The target was a phospholipid:diacylglycerol acyltransferase protein from the Terrabacteria group, possibly a single domain of it.

Target sequence: MINYVTNLNEINSEQLNGFFVGWMKPISKDRHYRILENSSYFVLAIDSTTKLVVGFINALSDGLNFAFIPMLEVLPEYQKQGIGSTLMNKMLDLLDPISCIDLSCDENMQSFYEQFNMIKSHGMVIRKH

Starting nanobody (VHH), numbered sequentially along the chain: QVQLQESGGGLVQAGGSLRLSCKASGISFNKYLATWYRQAPGKERELVALITSRGNTNTVDSVKGRFTISRDNVQNTVYLEMNNLKPEDTAVYYCNAWDVSTRKDYWGQGTQVTVSS

A model of the two together, with the target as the first chain:
């Protein structure tokens, strides 16, 4: 069974394993934990049997007008079970007071986000290696 | 205190229809995301459909086109319309409400759906 939590009270970095699939330099689980600690909002999907985090979404926000969703990821073996959509829907409910909600995604993920009434737009990025 | 009361389960023949209801009290209709889960004998509880506090819906592929989730904000009730039922839909169906402000989950006690061939 998948449980969804929005705090780190019973979570440690050892439960954050295998994320950032396909990144040239994956973020470490300790740094991942600190990113969640410093996020304005996050939702974690937890496998209640293994106690491992199997999906997450985070948001950075002023709590007023603007939010950015840097990451939504579900581990490969847990995909196609509605976890990603559930994470996104829970986040959008948390962000309901916020009028501007943006993210950036690969082209092959645009149709996933369009189901939440997001529209394609243009962005500018700096990625430092 | 938040309470959820499920109803509408029962025995139905394959190809039939049922509508499940989840009446919520102690929480306003715009303050929770509702989810229907089911648990078949010997299986883990699985997500079936959800509806957000804003009214957006999602259903899992195995029931897409057959099941529809909806909510009546005046009655503070969430529905699962189940059509073209199959024996593999036999399960206990549970309503969950996730309070967006407190981030707590509330569960109904479940309602049995049995689909005979």

All structures described here, and every gain, loss or tie in binding, were estimated by computation rather than measured.

## Variant T52I

T52I, in CDR2, gave a far poorer predicted binder than the starting design. The binder's Thr52 had rested against the target's helical Asn89, whereas the isoleucine variant could not be placed on the target with confidence. Isoleucine is larger than threonine and lacks its hydroxyl, which may have suited this polar surface badly. The starting design remained the incumbent.

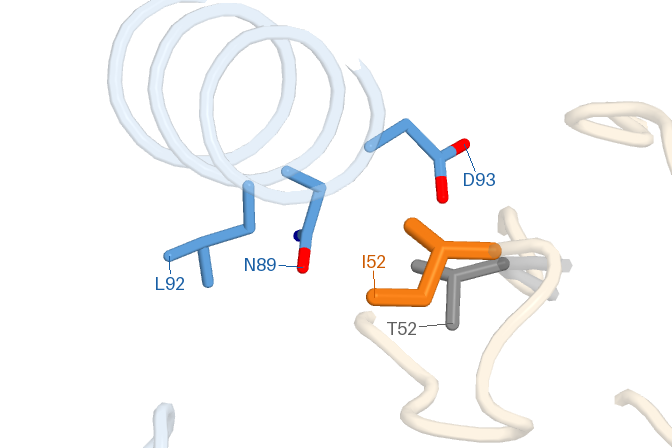
T52I is shown near target Asn89, Leu92 and Asp93, with the old side chain in gray, the new one in orange and target residues in blue. In every panel, a dashed line is a polar contact in that particular model; the text follows the consensus of the predictions, so the two can differ.

## Variant L33P

With L33P, in CDR1, predicted affinity fell sharply, and the mutation was dropped. The binder's Leu33 had lain against target Asn89 and Lys90, but no reliable binding mode emerged with proline. Proline has less reach, restricts the backbone and lacks an amide hydrogen, so it may have both removed packing and distorted the local fold.

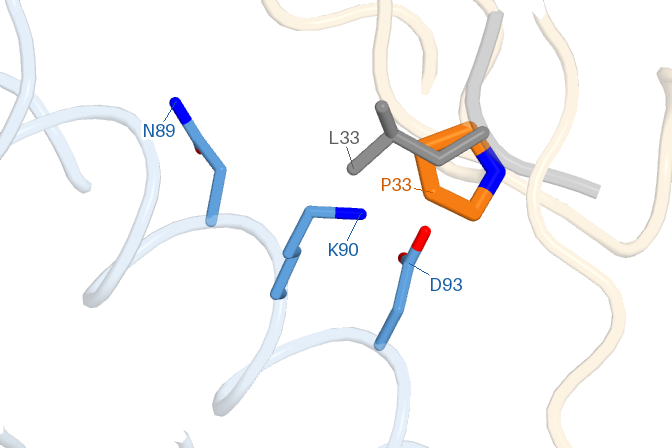
L33P is laid onto the earlier design's pose, beside target Asn89, Lys90 and Asp93.

## Variant R54S

The CDR2 mutation R54S was superior by the score and became the incumbent. The binder's Arg54 had formed a salt bridge with target Asp93 and leaned on Leu92 and Asp96, while serine only grazed the two aspartates. The lost contacts did not explain the gain. Possibly the salt bridge had not repaid the cost of desolvating and immobilizing a long, charged side chain.

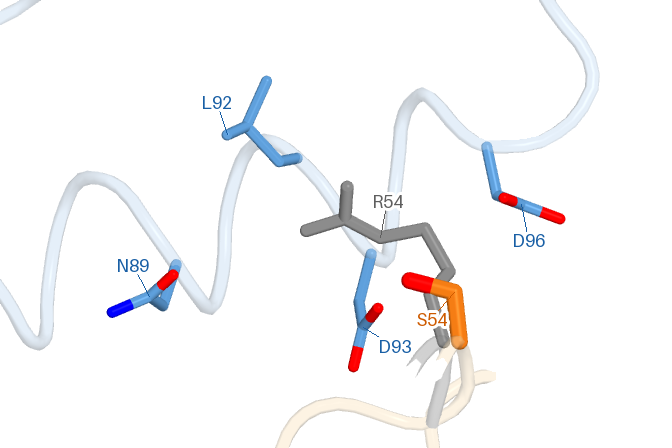
R54S is shown with target Asn89, Leu92, Asp93 and Asp96.

## Variant T52G

Predicted affinity rose with T52G, which was carried forward alongside R54S. In the incumbent, the binder's Thr52 had pressed against target Asn89 and Asp93; glycine kept only a marginal contact with Asn89.

The surrounding contacts rearranged. On the binder, Asn56 gained a hydrogen bond to target Asn89, Asn58 gained one to Ser85, and Leu50 exchanged its contact with Asn89 for one with Ser85. The backbone of binder Ser53 lost its hydrogen bond to Asp93. Removing the side chain probably let CDR2 settle differently against the helix, consistent with the poor showing of the bulkier isoleucine.

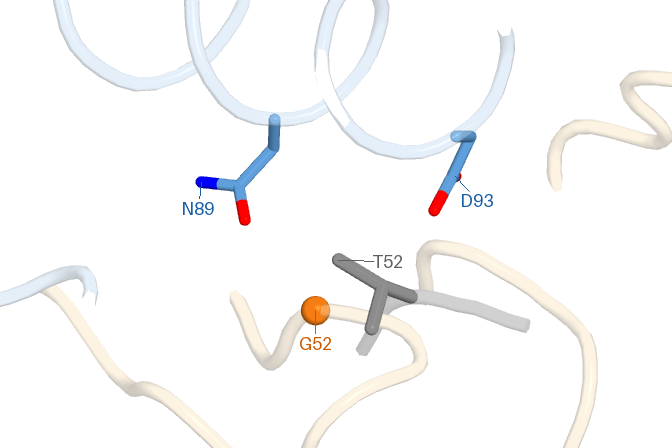
T52G is shown with target Asn89 and Asp93.

## Variant L33H

L33H was markedly inferior to the incumbent by the score and was set aside. The packing of binder Leu33 against target Asn89 and Lys90 gave way to an uncertain model of the complex. A flat, polar imidazole may be a poor substitute for leucine beside the aliphatic stem of a lysine. Together with the proline result, this suggested that leucine's shape and nonpolar surface both mattered.

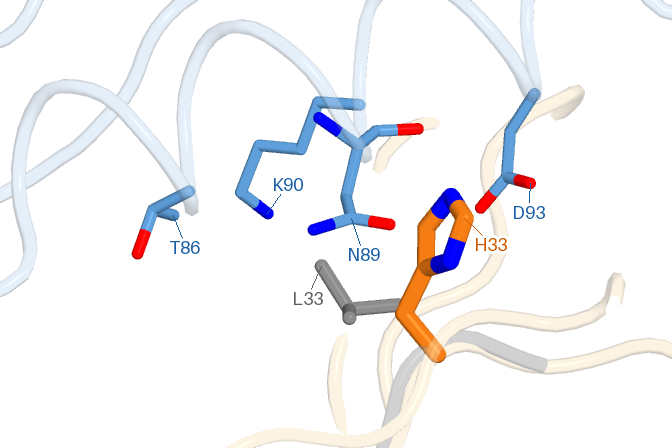
L33H is laid onto the earlier design's pose, among target Thr86, Asn89, Lys90 and Asp93.

## Variant D105T

The CDR3 mutation D105T made a poorer predicted binder and was not kept. The binder's Asp105 had only brushed target Lys90, and threonine made no lasting contact. Elsewhere, binder Leu47 lost its contact with Gly82 and Leu50 shifted from Ser85 to Asn89, while the Ser53 backbone bonded to Asp93 and Asn56 to Asn117. Even a loosely placed carboxylate can attract a lysine, so removing the charge may have outweighed the new hydrogen bonds.

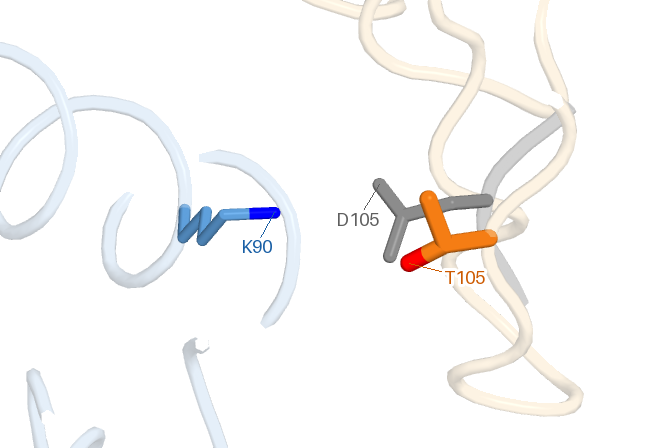
D105T is shown with target Lys90.

## Variant S28I

S28I, in CDR1, lowered predicted affinity, leaving the incumbent in place. Neither serine nor isoleucine engaged the target consistently, so direct contacts offered no explanation. In CDR2, the binder's Asn56 switched its hydrogen bond from target Asn89 to Asn117, Asn58 switched from Ser85 to Asn89, and Leu50 gained contact with Asn89. An indirect effect on loop conformation was possible but not established.

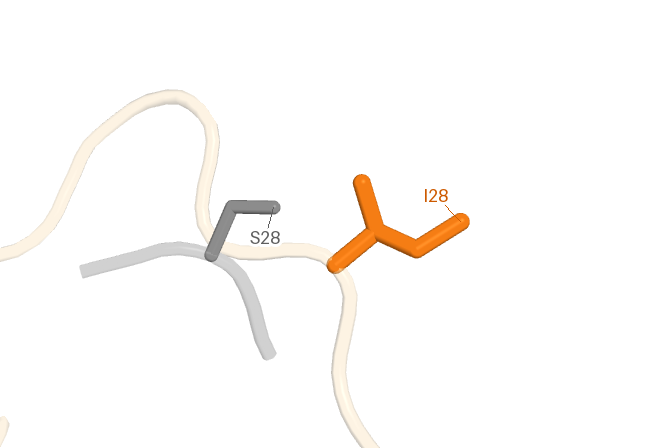
S28I is shown with the old binder laid onto the new pose and no target residue close enough to be drawn.

## Variant R103G

A large fall in predicted affinity followed R103G, in CDR3, and arginine was retained. The binder's Arg103 had hydrogen-bonded to Thr6, in a target loop, and lain against both Thr6 and the helical Leu94. With glycine, the binder's placement became unreliable. Arginine offers a polar tip on a long nonpolar stem; glycine probably forfeited the benefit of both and may also have loosened CDR3.

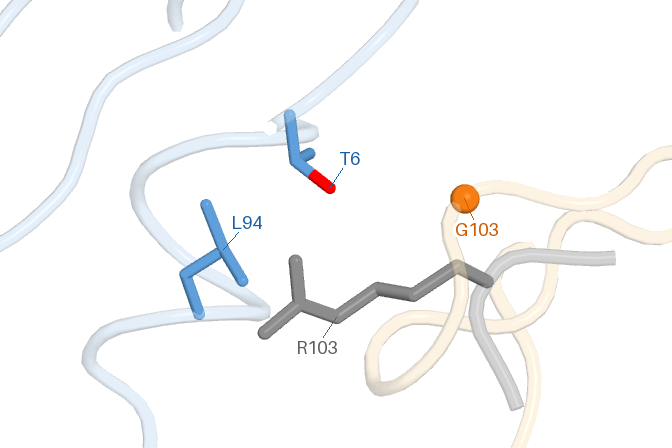
R103G is shown with target Thr6 and Leu94.

## Variant S53V

By the score, S53V in CDR2 was far inferior, and it was discarded. The binder's Ser53 had hydrogen-bonded to target Asp93, whereas the valine variant had no well-defined position on the target. Valine cannot donate a side-chain hydrogen bond, and it would have put methyl groups beside a carboxylate, a plausible reason for the loss.

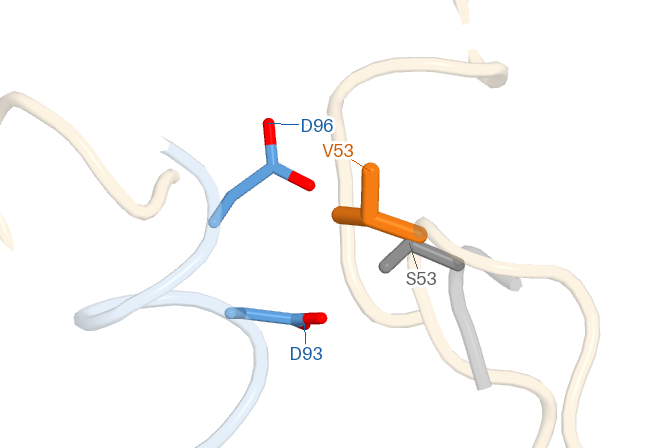
S53V is shown with target Asp93 and Asp96.

## Variant N56D

N56D, also in CDR2, yielded a much poorer predicted binder and was not adopted. The binder's Asn56 had hydrogen-bonded to target Asn89 and sat against Phe116; no dependable complex was obtained with aspartate. The two side chains are nearly the same size, which pointed to chemistry as the cause. Aspartate lacks the amide's donor group and would bring a negative charge next to an aromatic ring.

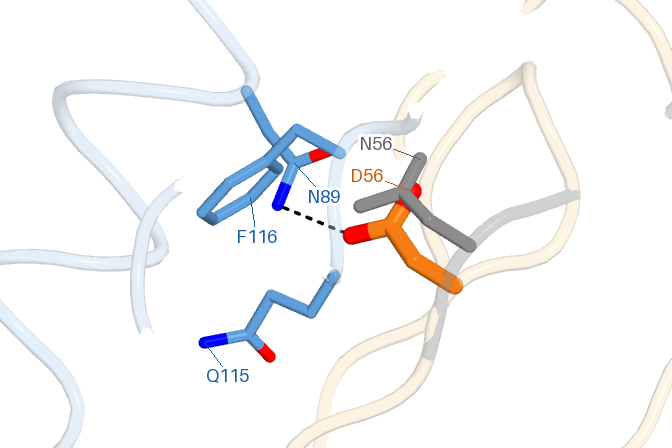
N56D is shown with target Asn89, Gln115 and Phe116.

## Variant G52V

Predicted affinity dropped steeply with G52V, so glycine stayed. The binder's Gly52 had made only glancing contact with target Asn89, and the valine variant could not be confidently positioned. Threonine, isoleucine and valine all branch at the beta carbon, and glycine was favored over each. Such bulk near the backbone probably hindered CDR2's approach to the helix, with threonine's hydroxyl perhaps softening the penalty.

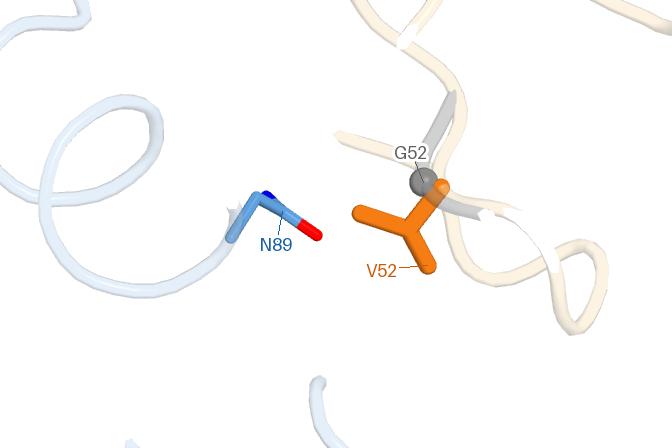
G52V is laid onto the earlier design's pose, beside target Asn89.

## Variant L50R

The CDR2 mutation L50R proved greatly inferior by the score and was abandoned. The binder's Leu50 had covered the target's helical Ser85 and Thr86, but with arginine the binding mode was unresolved. A long, charged side chain may have been hard to fit or solvate against these small residues, particularly with target Lys90 nearby.

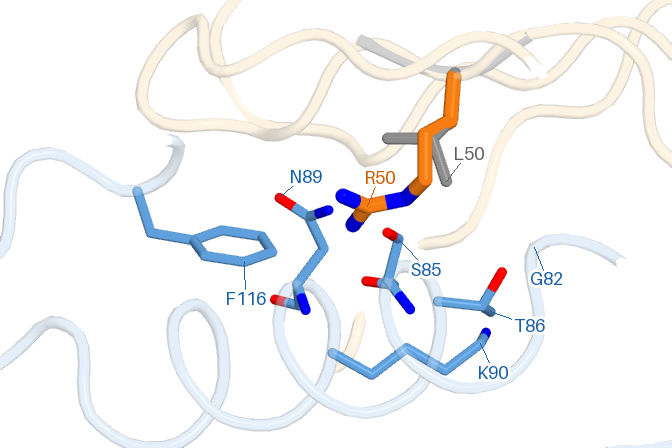
L50R is laid onto the earlier design's pose, with target Gly82, Ser85, Thr86, Asn89, Lys90 and Phe116.

## Variant N58Y

N58Y, in CDR2, produced a far better predicted binder and joined R54S and T52G in the incumbent. The binder's Asn58 had touched target Ser85 and hydrogen-bonded to Ser85 and Gln115. Tyrosine gave up those bonds, but lay against Gly82 and Ser85 and hydrogen-bonded to the backbone of Gly82, in the loop preceding the helix.

Glycine leaves its backbone accessible, which probably suited a broad ring tipped with a hydroxyl. Across the interface, binder Asp105 also gained a salt bridge with target Lys90, which may have contributed.

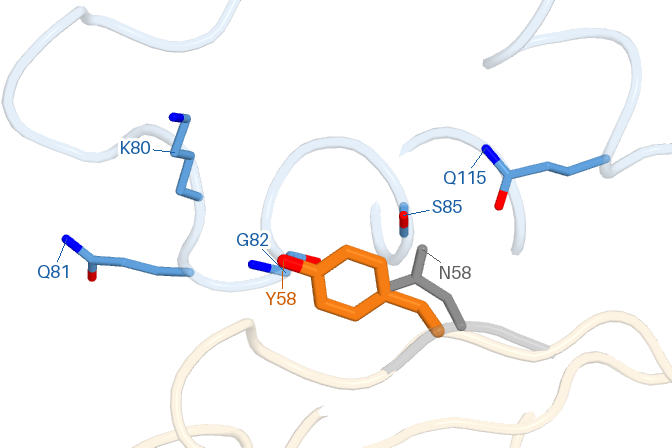
N58Y is shown with target Lys80, Gln81, Gly82, Ser85 and Gln115.

## Variant S54H

S54H left predicted affinity essentially unchanged, and the incumbent kept serine. The binder's Ser54 had been in faint contact with target Asn117; histidine skimmed Asp93, Asp96 and Asn117 without engaging any firmly. The position appeared peripheral, accepting either polar residue, although arginine had been less favorable in an earlier background.

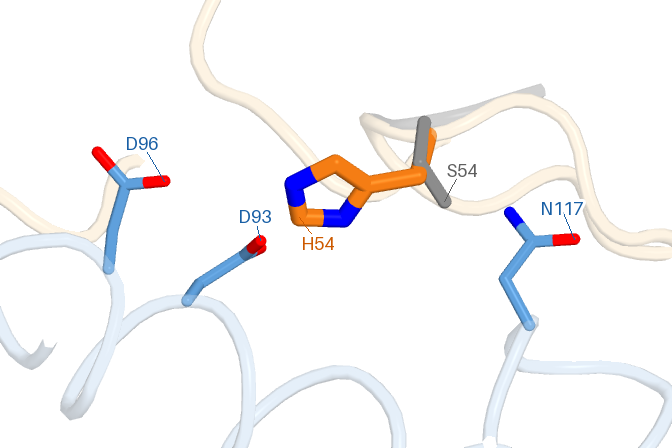
S54H is shown with target Asp93, Asp96 and Asn117.

## Variant L50H

With L50H, predicted affinity fell substantially, and leucine was retained. Like the binder's Leu50, histidine lay against target Ser85 and Thr86, and it added hydrogen bonds to Ser85 and Asn89. The contacts alone therefore did not account for the decline. As with arginine, burying a polar group in place of leucine may have cost more than it returned.

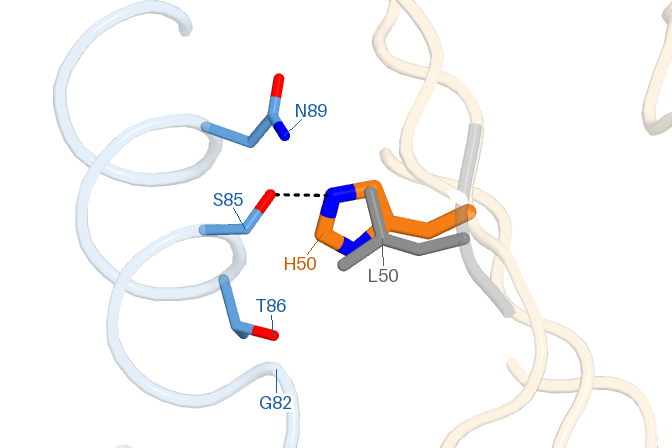
L50H is shown with target Gly82, Ser85, Thr86 and Asn89.

## Final design and target preferences

The best design overall was T52G+R54S+N58Y, a far better predicted binder than the starting nanobody, with a confidently modelled interface.

Final sequence: QVQLQESGGGLVQAGGSLRLSCKASGISFNKYLATWYRQAPGKERELVALIGSSGNTYTVDSVKGRFTISRDNVQNTVYLEMNNLKPEDTAVYYCNAWDVSTRKDYWGQGTQVTVSS

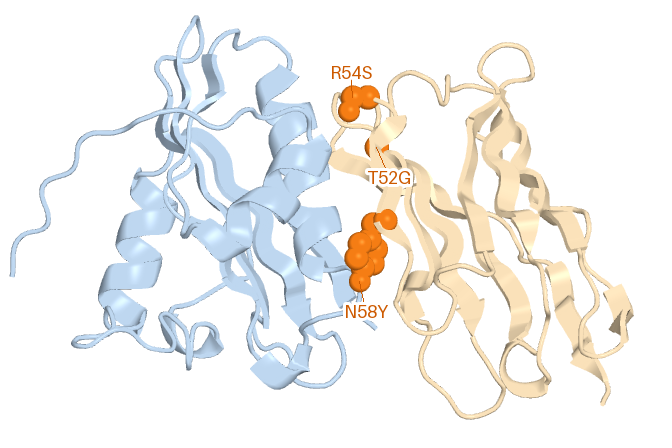
The whole final complex is shown with the target in pale blue, the binder in pale orange and side chains that differ from the start as orange spheres.

The predictions favored a binder fitted closely along the target helix from Ser85 to Leu94. At binder positions 33 and 50 they preferred leucine, covering target Asn89 and Lys90, and Ser85 and Thr86, respectively. In CDR2 they favored glycine at 52, a small hydrogen-bond donor at 53 for Asp93, a neutral amide at 56 for Asn89 and Phe116, and tyrosine at 58 over Gly82 and Ser85. Position 54 accepted serine or histidine. In CDR3, arginine at 103 suited target Thr6 and Leu94, and aspartate at 105 complemented Lys90.

Other modelled contacts were never tested by mutation. The binder's Trp98 and Val100 covered the target's Lys90, Asp93 and Leu94. In the framework, Leu47 met Gly82, Arg45 and Trp107 met Met1, and Glu44 hydrogen-bonded to Thr49 and the Met1 backbone.

On the binder, the predictions argued against proline or histidine at 33, arginine or histidine at 50, beta-branched residues at 52, valine at 53, arginine at 54, negative charge at 56, and replacing the charged residues at 103 and 105 with glycine and threonine, respectively. Isoleucine at 28 was disfavored despite lying outside the interface. Overall, close fit and suitable side-chain chemistry appeared to matter more to predicted affinity than simply adding hydrogen bonds or salt bridges.